# Reading the interface between a nanobody and MutH

The starting design is a 125-residue nanobody (VHH), modelled against MutH, a DNA mismatch repair protein from Pseudomonadota.

Starting nanobody: EVQLVESGGGLVEAGGSLRLSCVASGLSLSEFGVAWFRQVPGQEREFVSHIKRSDGSTYYADSVKGRFTISRDNAKNAMYLQMNELKPDDTAVYYCAAKGDPDADPKDDEFYDFWGQGTQVTVSS

MutH target: MKTLPPINKVELMKRANTLAGITIQQLASKMHVDVPESLVHAKGWFGNLLEHYLGAEAASAAKPDFINLNIELKTIPIDENGKPKESTYICVVQLDPVALSSWDNSLVKHKLTEVLWIPFEASKTIPVALRRIGTPVLWKPDTKQERQLKQDWQELCDLIVLGEIDKISSTMGSYLQIRPKAANARSLTIDKNQSSLNTFTLPRGFYLRPSFTHSIVTS

This is the structural model for those sequences.
């Protein structure tokens, strides 16, 4: 598809709001693509479909999905009660001391500058084609949210700096957590400069907890 | 390369027992929630059992509760499914799976990150 990037937030949200309440089949028909029978082996398919529809740039970990607007696009699978069914990946955990030096320069803060959230139905009892897209939410952290994110980030990064990354539990952090990044096994890149971390078999990622993303999409 | 490899399937008479094994490489199972699913051709994949990463608590589908026991051995990077009192209805391909997200629904196969190739269990009447 040849959707041009939106020129501003008003145009982005006009496009995004057309998604509310339509089915994945209706969107896929508009985009002339087939809907997979299951997302188990098609992870990322829906996110990619949304990127093409909304005019997001080609995927790049280094750049936001809407480069000129500095906005990230994130999908949230929700259950029948509107609660998110999984945590949300934000970015890779960088083990370099510079990357761990301050919240203000952190990749997490950069990636969470402004986010377009697209919730969608993900109950197993609903065929993929019949699942509906929810109300898009354009979001920036408020003062309380950023304070908690910074606190979580600082506590987690302090453990990394102390060489205690193996003691980071996926239950640590109120909004922000660290756990192994399961998607994209081809990117099992061990930091060559940190031999004590060479026992990593998978890179780690920063994720937002479902309780936090739930509060974002219901406020 | 991440791999989960199942073994221990086979043919067994009703009332018999089997023990399935799943050995992981390329990841440490201690950092994951682990589960067994099963599938009969032409049917949807069915949740069987799960071990929660955080506290090791176990959950079972009603159809297997009391007969199946899931366990994990972190030293061997392996997990197991002990299946007792097998019934013809237990005939299926059994898959081991690992889930990195502690908050994701353990019974929903869409949220498992790594899967084995499956092992056939056939229970004759």
């Amino acid at each position: 598809m040849k959707t041009l990037p939106p020129i501003n937030k008003v145009e982005l949200m006009k496009r995004a709001n057309t998604l509310a309440g339509i089915t994945i089949q209706q969107l896929a028909s508009k985009m002339h693509v087939d809907v997979p029978e299951s997302l188990v082996h098609a992870k990322g398919w829906f996110g990619n479909l949304l990127e093409h529809y909304l005019g997001a740039e080609a995927a790049s970990a280094a750049k936001p999905d809407f480069i000129n607007l500095n906005i990230e696009l994130k999908t949230i699978p929700i259950d029948e009660n509107g609660k998110p069914k999984e945590s949300t990946y934000i970015c890779v955990v960088q083990l370099d001391p510079v990357a761990l030096s301050s919240w203000d320069n952190s990749l997490v803060k950069h990636k969470l500058t402004e986010v377009l959230w697209i919730p969608f139905e993900a109950s197993k009892t609903i065929p993929v084609a019949l699942r509906r897209i929810g109300t898009p939410v354009l979001w920036k952290p408020d003062t309380k949210q950023e304070r908690q994110l910074k606190q979580d980030w600082q506590e987690l990064c302090d453990l990394i700096v102390l060489g205690e990354i193996d003691k980071i539990s996926s239950t640590m952090g109120s909004y922000l957590q660290i756990r192994p990044k399961a998607a994209n096994a081809r990117s099992l890149t061990i930091d060559k400069n940190q031999s004590s971390l060479n026992t990593f078999t998978l890179p780690r990622g920063f994720y937002l907890r479902p309780s936090f993303t739930h509060s974002i999409v219901t406020s | 390369e991440v791999q989960l490899v199942e073994s221990g399937g086979g043919l067994v008479e009703a009332g018999g027992s089997l023990r399935l094994s799943c050995v992981a490489s390329g990841l440490s199972l201690s950092e994951f929630g682990v589960a067994w699913f099963r599938q009969v051709p032409g049917q949807e994949r069915e949740f069987v059992s799960h071990i929660k990463r955080s506290d090791g608590s176990t959950y079972y589908a009603d159809s297997v509760k009391g007969r199946f026991t899931i366990s994990r051995d972190n030293a061997k990077n392996a997990m197991y499914l002990q299946m007792n009192e097998l019934k013809p209805d237990d005939t299926a391909v059994y898959y081991c799976a690992a889930k990195g997200d502690p908050d994701a629904d353990p019974k929903d196969d869409e949220f498992y990150d790594f899967w084995g190739q499956g092992t056939q269990v056939t229970v004759s009447s």

All structures here are computed, and each outcome reflects a model's assessment of the interface rather than a measurement. Residues are numbered sequentially along each chain, not by an antibody scheme.

All three of the nanobody's binding loops, the CDRs, reach the target. In CDR1, Leu27 and Phe32 rest against MutH Leu202, while the binder's Glu31 forms a salt bridge with MutH Arg204. In CDR2, Arg53 hydrogen-bonds to the target's Ser170. The acidic CDR3 meets a series of positive charges: its Asp101, Asp103, Asp108 and Asp109 pair with MutH Arg179, Arg209, Lys85 and Lys124, respectively.

In each round, a script makes a mutation in the parent, the best design so far, and the variant is compared with that parent.

## The CDR1 and CDR2 loops

What happens with F32K, which replaces an aromatic ring in CDR1 with a flexible, positively charged side chain?

Result: Predicted affinity falls sharply, and the parent keeps Phe32. The phenylalanine lies against Pro180 and Leu202 of MutH, whereas the lysine variant cannot be placed on the target with any confidence. That leaves no new contacts to interpret, but a charge is probably a poor substitute for a ring on this nonpolar patch.

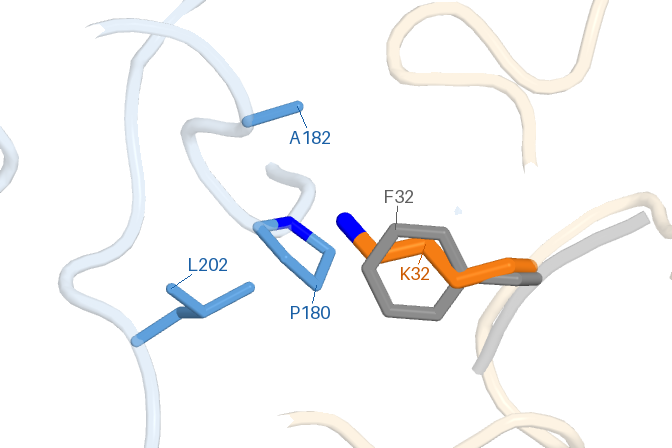
F32K is overlaid on the parent's pose near MutH Pro180, Ala182 and Leu202, with the old side chain in gray, the new one in orange and target residues in blue. Here and below, any dashes link polar atoms that lie close in one sampled model; the text goes by what most predictions agree on, which may be fewer bonds.

How does the design respond to S54D, which puts a negative charge in CDR2?

Result: Predicted affinity rises, and this variant becomes the parent. Ser54 only grazes the target's Thr171, but Asp54 settles against MutH Ser169 and Ser170, hydrogen-bonding to both the backbone and the side chain of the latter. The binder's Arg53 trades its hydrogen bond to that serine for one to the backbone of MutH Ile168. A carboxylate is a good hydrogen-bond acceptor, and its fit to this loop seems to outweigh the loss of CDR3 contacts with the target's Pro77 and Lys85 backbone.

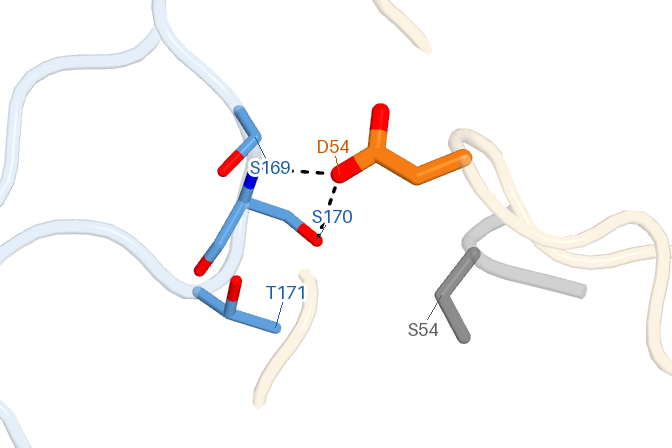
S54D is shown beside MutH Ser169, Ser170 and Thr171.

What comes of S28N, which exchanges a hydroxyl for a larger amide in CDR1?

Result: The variant ranks about level with the parent, so Ser28 stays. Neither serine nor asparagine makes lasting contact with the target, which probably explains the indifference. Elsewhere, the binder's Phe111 regains contact with MutH Pro77, and its Asp54 loses contact with MutH Ser169.

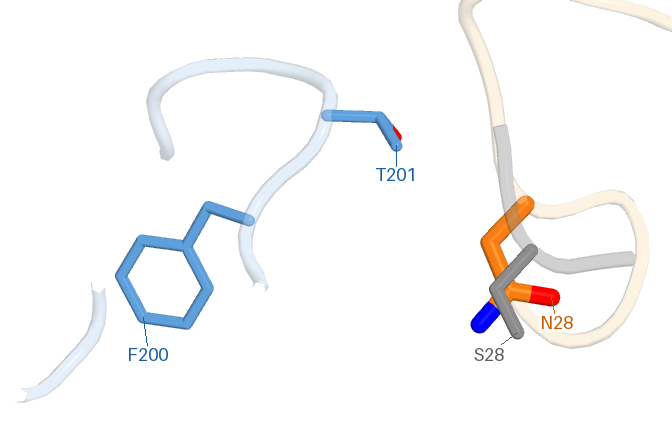
S28N is shown with MutH Phe200 and Thr201.

How does F32L fare, placing a smaller, aliphatic side chain in CDR1?

Result: The mutation is predicted to be harmful and is dropped. Where Phe32 covers the target's Pro180 and Leu202, Leu32 merely brushes the latter. The binder's Glu31, Arg53 and Asp54 also lose contacts, although CDR3 gains some. Taken with the lysine variant, this suggests that being nonpolar is not enough here, and that the ring's size and shape matter too.

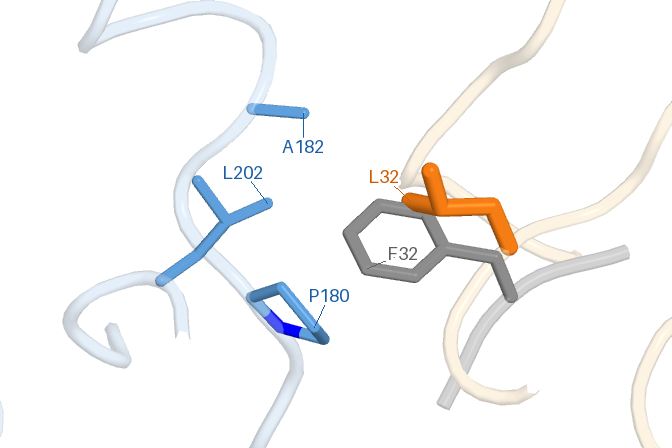
F32L appears next to MutH Pro180, Ala182 and Leu202.

## CDR3 beside the target's Lys85 and Glu86

What does F111D do, turning a ring in CDR3 into a short acid?

Result: Predicted affinity is essentially unchanged, and the parent stands. Phe111 lies against MutH Lys85 and Glu86, neighbors of opposite charge. Asp111 forms a salt bridge with the lysine but also sits near the glutamate, so attraction and repulsion may roughly cancel. The binder's Glu110 also gains a salt bridge to MutH Lys85, with no net benefit to the variant.

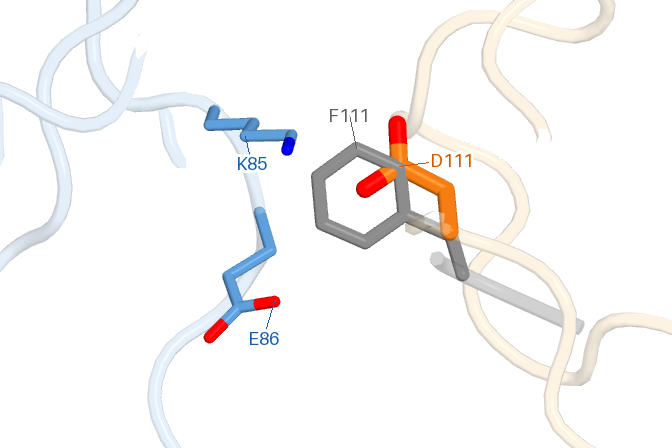
F111D is drawn with MutH Lys85 and Glu86.

And what of F111Y, which adds a hydroxyl to the same ring?

Result: The variant ranks higher, and Tyr111 is carried forward. Tyrosine rests on the target's Lys85 and Glu86 just as phenylalanine does, and the binder's Pro102 picks up a contact with MutH Gln177. A more polar ring may suit these charged surroundings, but the contacts do not clearly explain the gain.

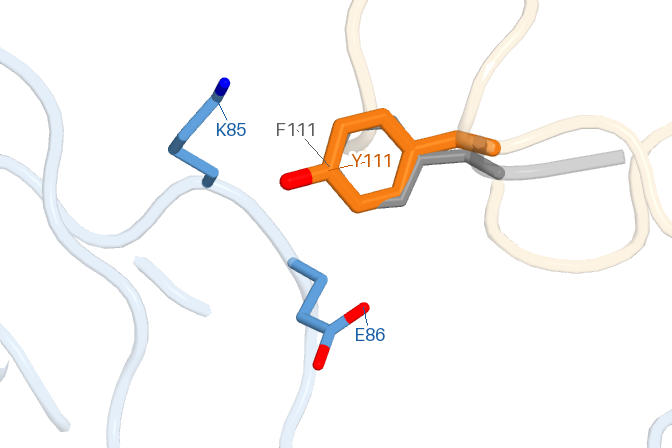
F111Y is shown alongside MutH Lys85 and Glu86.

Where does Y111Q lead, with a neutral, flexible amide in place of the ring?

Result: Predicted affinity rises, making the glutamine variant the parent. The ring's packing gives way to a hydrogen bond from Gln111 to MutH Glu86. Next door, the binder's Glu110 gains a salt bridge to the target's Lys85 and a contact with its Lys124. The Asp111 variant shows those same neighboring gains without ranking higher, so the difference may be that glutamine can donate a hydrogen bond to a glutamate that aspartate would repel.

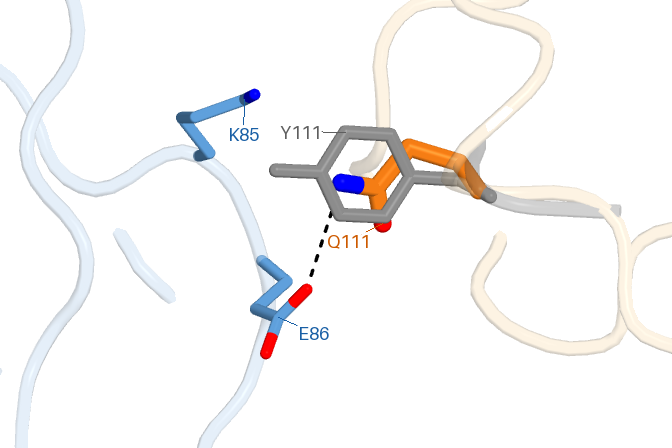
Y111Q appears with MutH Lys85 and Glu86.

## Around the target's Ser170 and Phe200

What is the effect of D103Y, which swaps a CDR3 acid for a large, polar aromatic residue?

Result: The design ranks lower, and Asp103 is retained. The aspartate forms a salt bridge with MutH Arg209 and touches the adjacent Pro210. Tyr103 spreads further across the target, hydrogen-bonding to its Gln177, Arg209 and Ser170 backbone, but it cannot supply a charge pair. The binder's Glu31 and Arg53 lose some packing as well. The salt bridge appears to be worth more than the wider footprint.

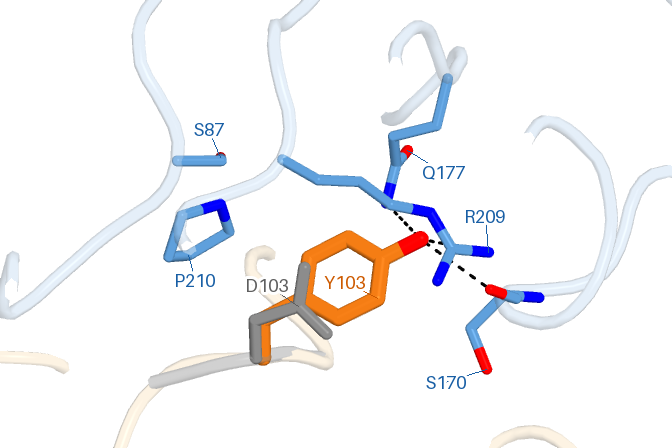
D103Y is shown among MutH Ser87, Ser170, Gln177, Arg209 and Pro210.

What follows from G26Y, which gives a CDR1 glycine an aromatic side chain?

Result: The mutation is predicted to be harmless but brings no gain, and it is not kept. Gly26 scarcely reaches MutH Leu202. Tyr26 finds the target's Phe200, while the binder's Leu27 comes away from MutH Leu202. One nonpolar contact may simply replace another.

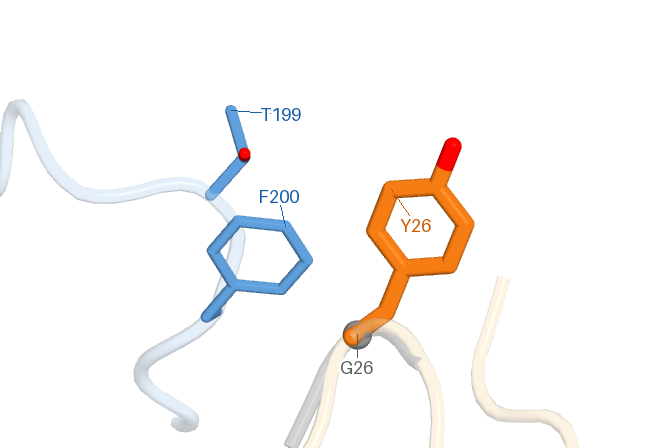
G26Y is drawn near MutH Thr199 and Phe200.

How does P102N compare, replacing a rigid CDR3 proline with a polar amide?

Result: Predicted affinity holds about steady, and Pro102 remains. Both side chains lie against MutH Ser170. Asparagine adds a hydrogen bond to it, and the binder's Asp103 gains one to MutH Gln177. These bonds may only repay the cost of displacing water or loosening the loop, though the contacts alone cannot tell us.

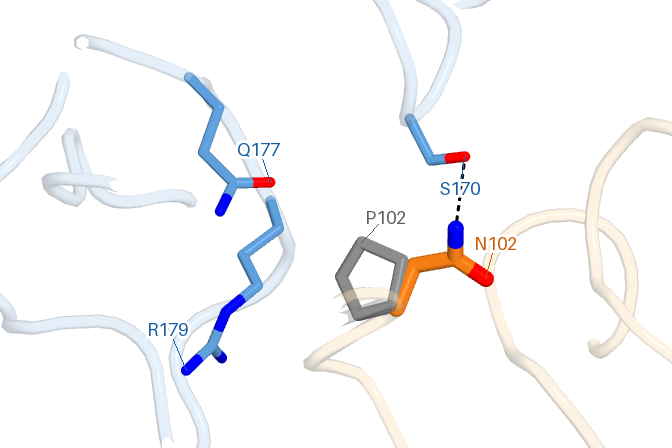
P102N appears beside MutH Ser170, Gln177 and Arg179.

## CDR3 and the target's basic residues

What happens under D108Q, which turns a CDR3 acid into a longer, neutral amide?

Result: Predicted affinity falls steeply, so the parent keeps Asp108. The aspartate forms salt bridges with both Lys85 and Lys124 of MutH. Gln108 still touches both and hydrogen-bonds to the first, yet the nanobody shifts on the target and its Glu110 loses contact with MutH Lys124. A negative charge between these lysines probably anchors the loop in a way the amide cannot.

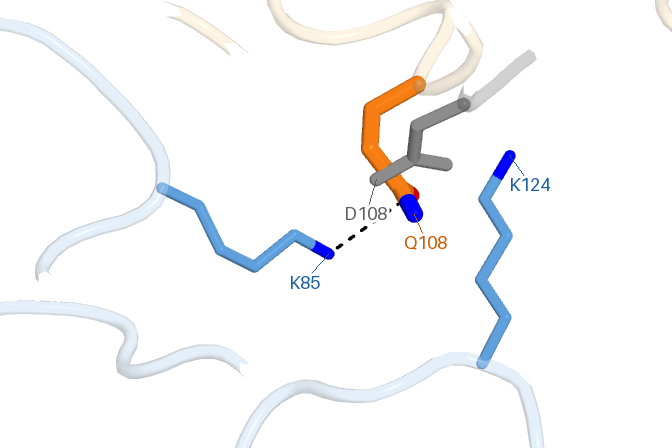
D108Q is shown with MutH Lys85 and Lys124.

How does the nanobody take G100K, which puts a long, basic side chain on a CDR3 glycine?

Result: The variant ranks far lower and is set aside. Gly100 makes only glancing contact with MutH Arg179, and with lysine there the model finds no reliable arrangement of the complex. Repulsion from the arginine, crowding and a changed loop shape are all possible causes.

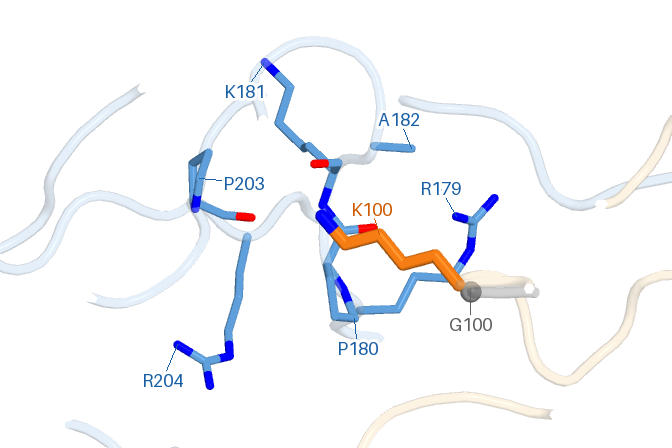
G100K is overlaid on the parent's pose near MutH Arg179, Pro180, Lys181, Ala182 and Arg204.

What about G100Y, with an uncharged ring at that position?

Result: This mutation is predicted to be very harmful, and Gly100 stays. The glycine's light touch on MutH Arg179 again gives way to a complex too uncertain to interpret. Since tyrosine is neutral, charge cannot account for both outcomes. More likely there is no room for a large side chain, or the loop needs a backbone shape that glycine adopts most easily.

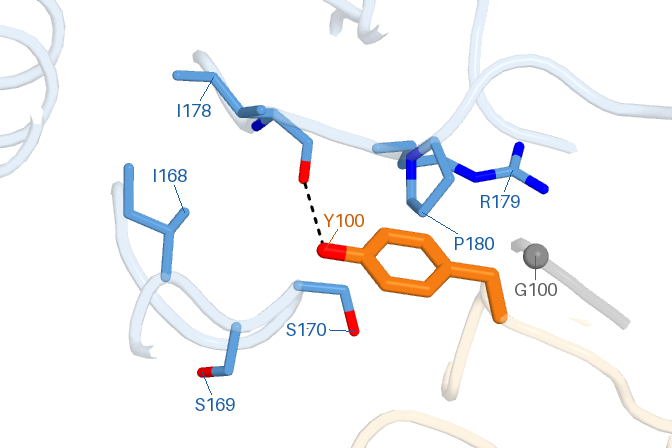
G100Y is drawn with MutH Ile168, Ser169, Ser170, Ile178, Arg179 and Pro180.

What does D113E do by lengthening a CDR3 acid by one carbon?

Result: The ranking hardly moves, and the parent retains Asp113. Both acids rest on the target's Ala182, and glutamate also reaches MutH Arg179 to form a salt bridge. That arginine already pairs with the binder's Asp101, which may be why another partner adds little.

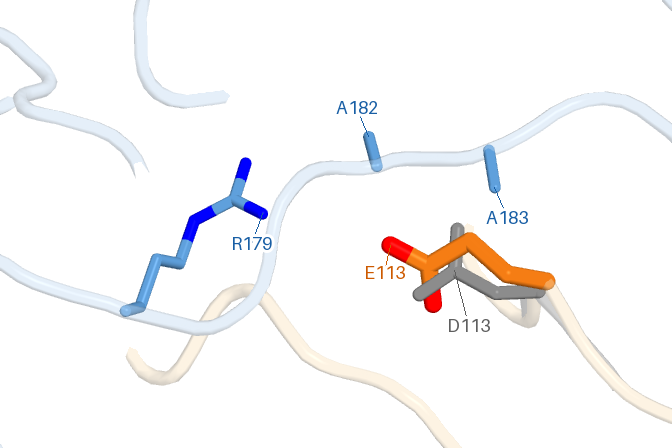
D113E appears near MutH Arg179, Ala182 and Ala183.

## The interface as a whole

The best design carries S54D + F111Q, with position 111 reached by way of tyrosine. It ranks far higher than the starting nanobody, and its interface is predicted with confidence.

Best design: EVQLVESGGGLVEAGGSLRLSCVASGLSLSEFGVAWFRQVPGQEREFVSHIKRDDGSTYYADSVKGRFTISRDNAKNAMYLQMNELKPDDTAVYYCAAKGDPDADPKDDEQYDFWGQGTQVTVSS

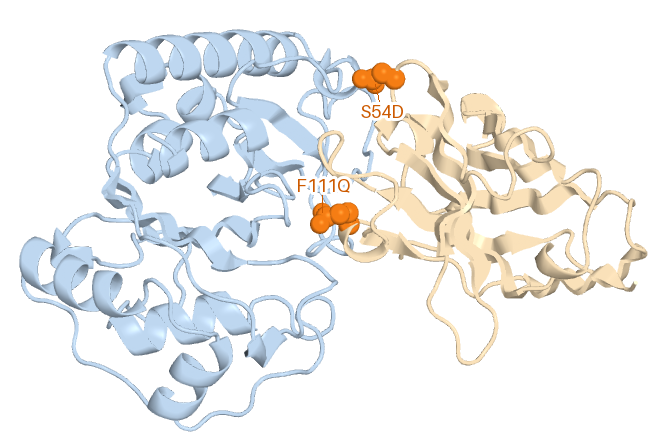
The whole complex is shown with MutH in pale blue, the nanobody in pale orange and the side chains that differ from the start as orange spheres.

The predictions favor a binder that meets MutH's positive charges with well-placed acids, notably Asp108 between the target's Lys85 and Lys124, and Asp103 at the target's Arg209. The binder's Glu31, Asp101, Asp109 and Glu110 also form salt bridges, although no round tests them. Elsewhere, the predictions favor phenylalanine at binder position 32 against MutH Pro180 and Leu202, aspartate at 54 to accept hydrogen bonds from MutH Ser170, and a neutral donor, glutamine, at 111 facing MutH Glu86.

They argue against removing the binder's charges at 103 and 108, giving up the ring at 32, or putting a bulky residue in place of Gly100. The substitutions tried at binder positions 26, 28, 102 and 113 are tolerated without benefit, so a new contact is not by itself a reason to expect tighter binding.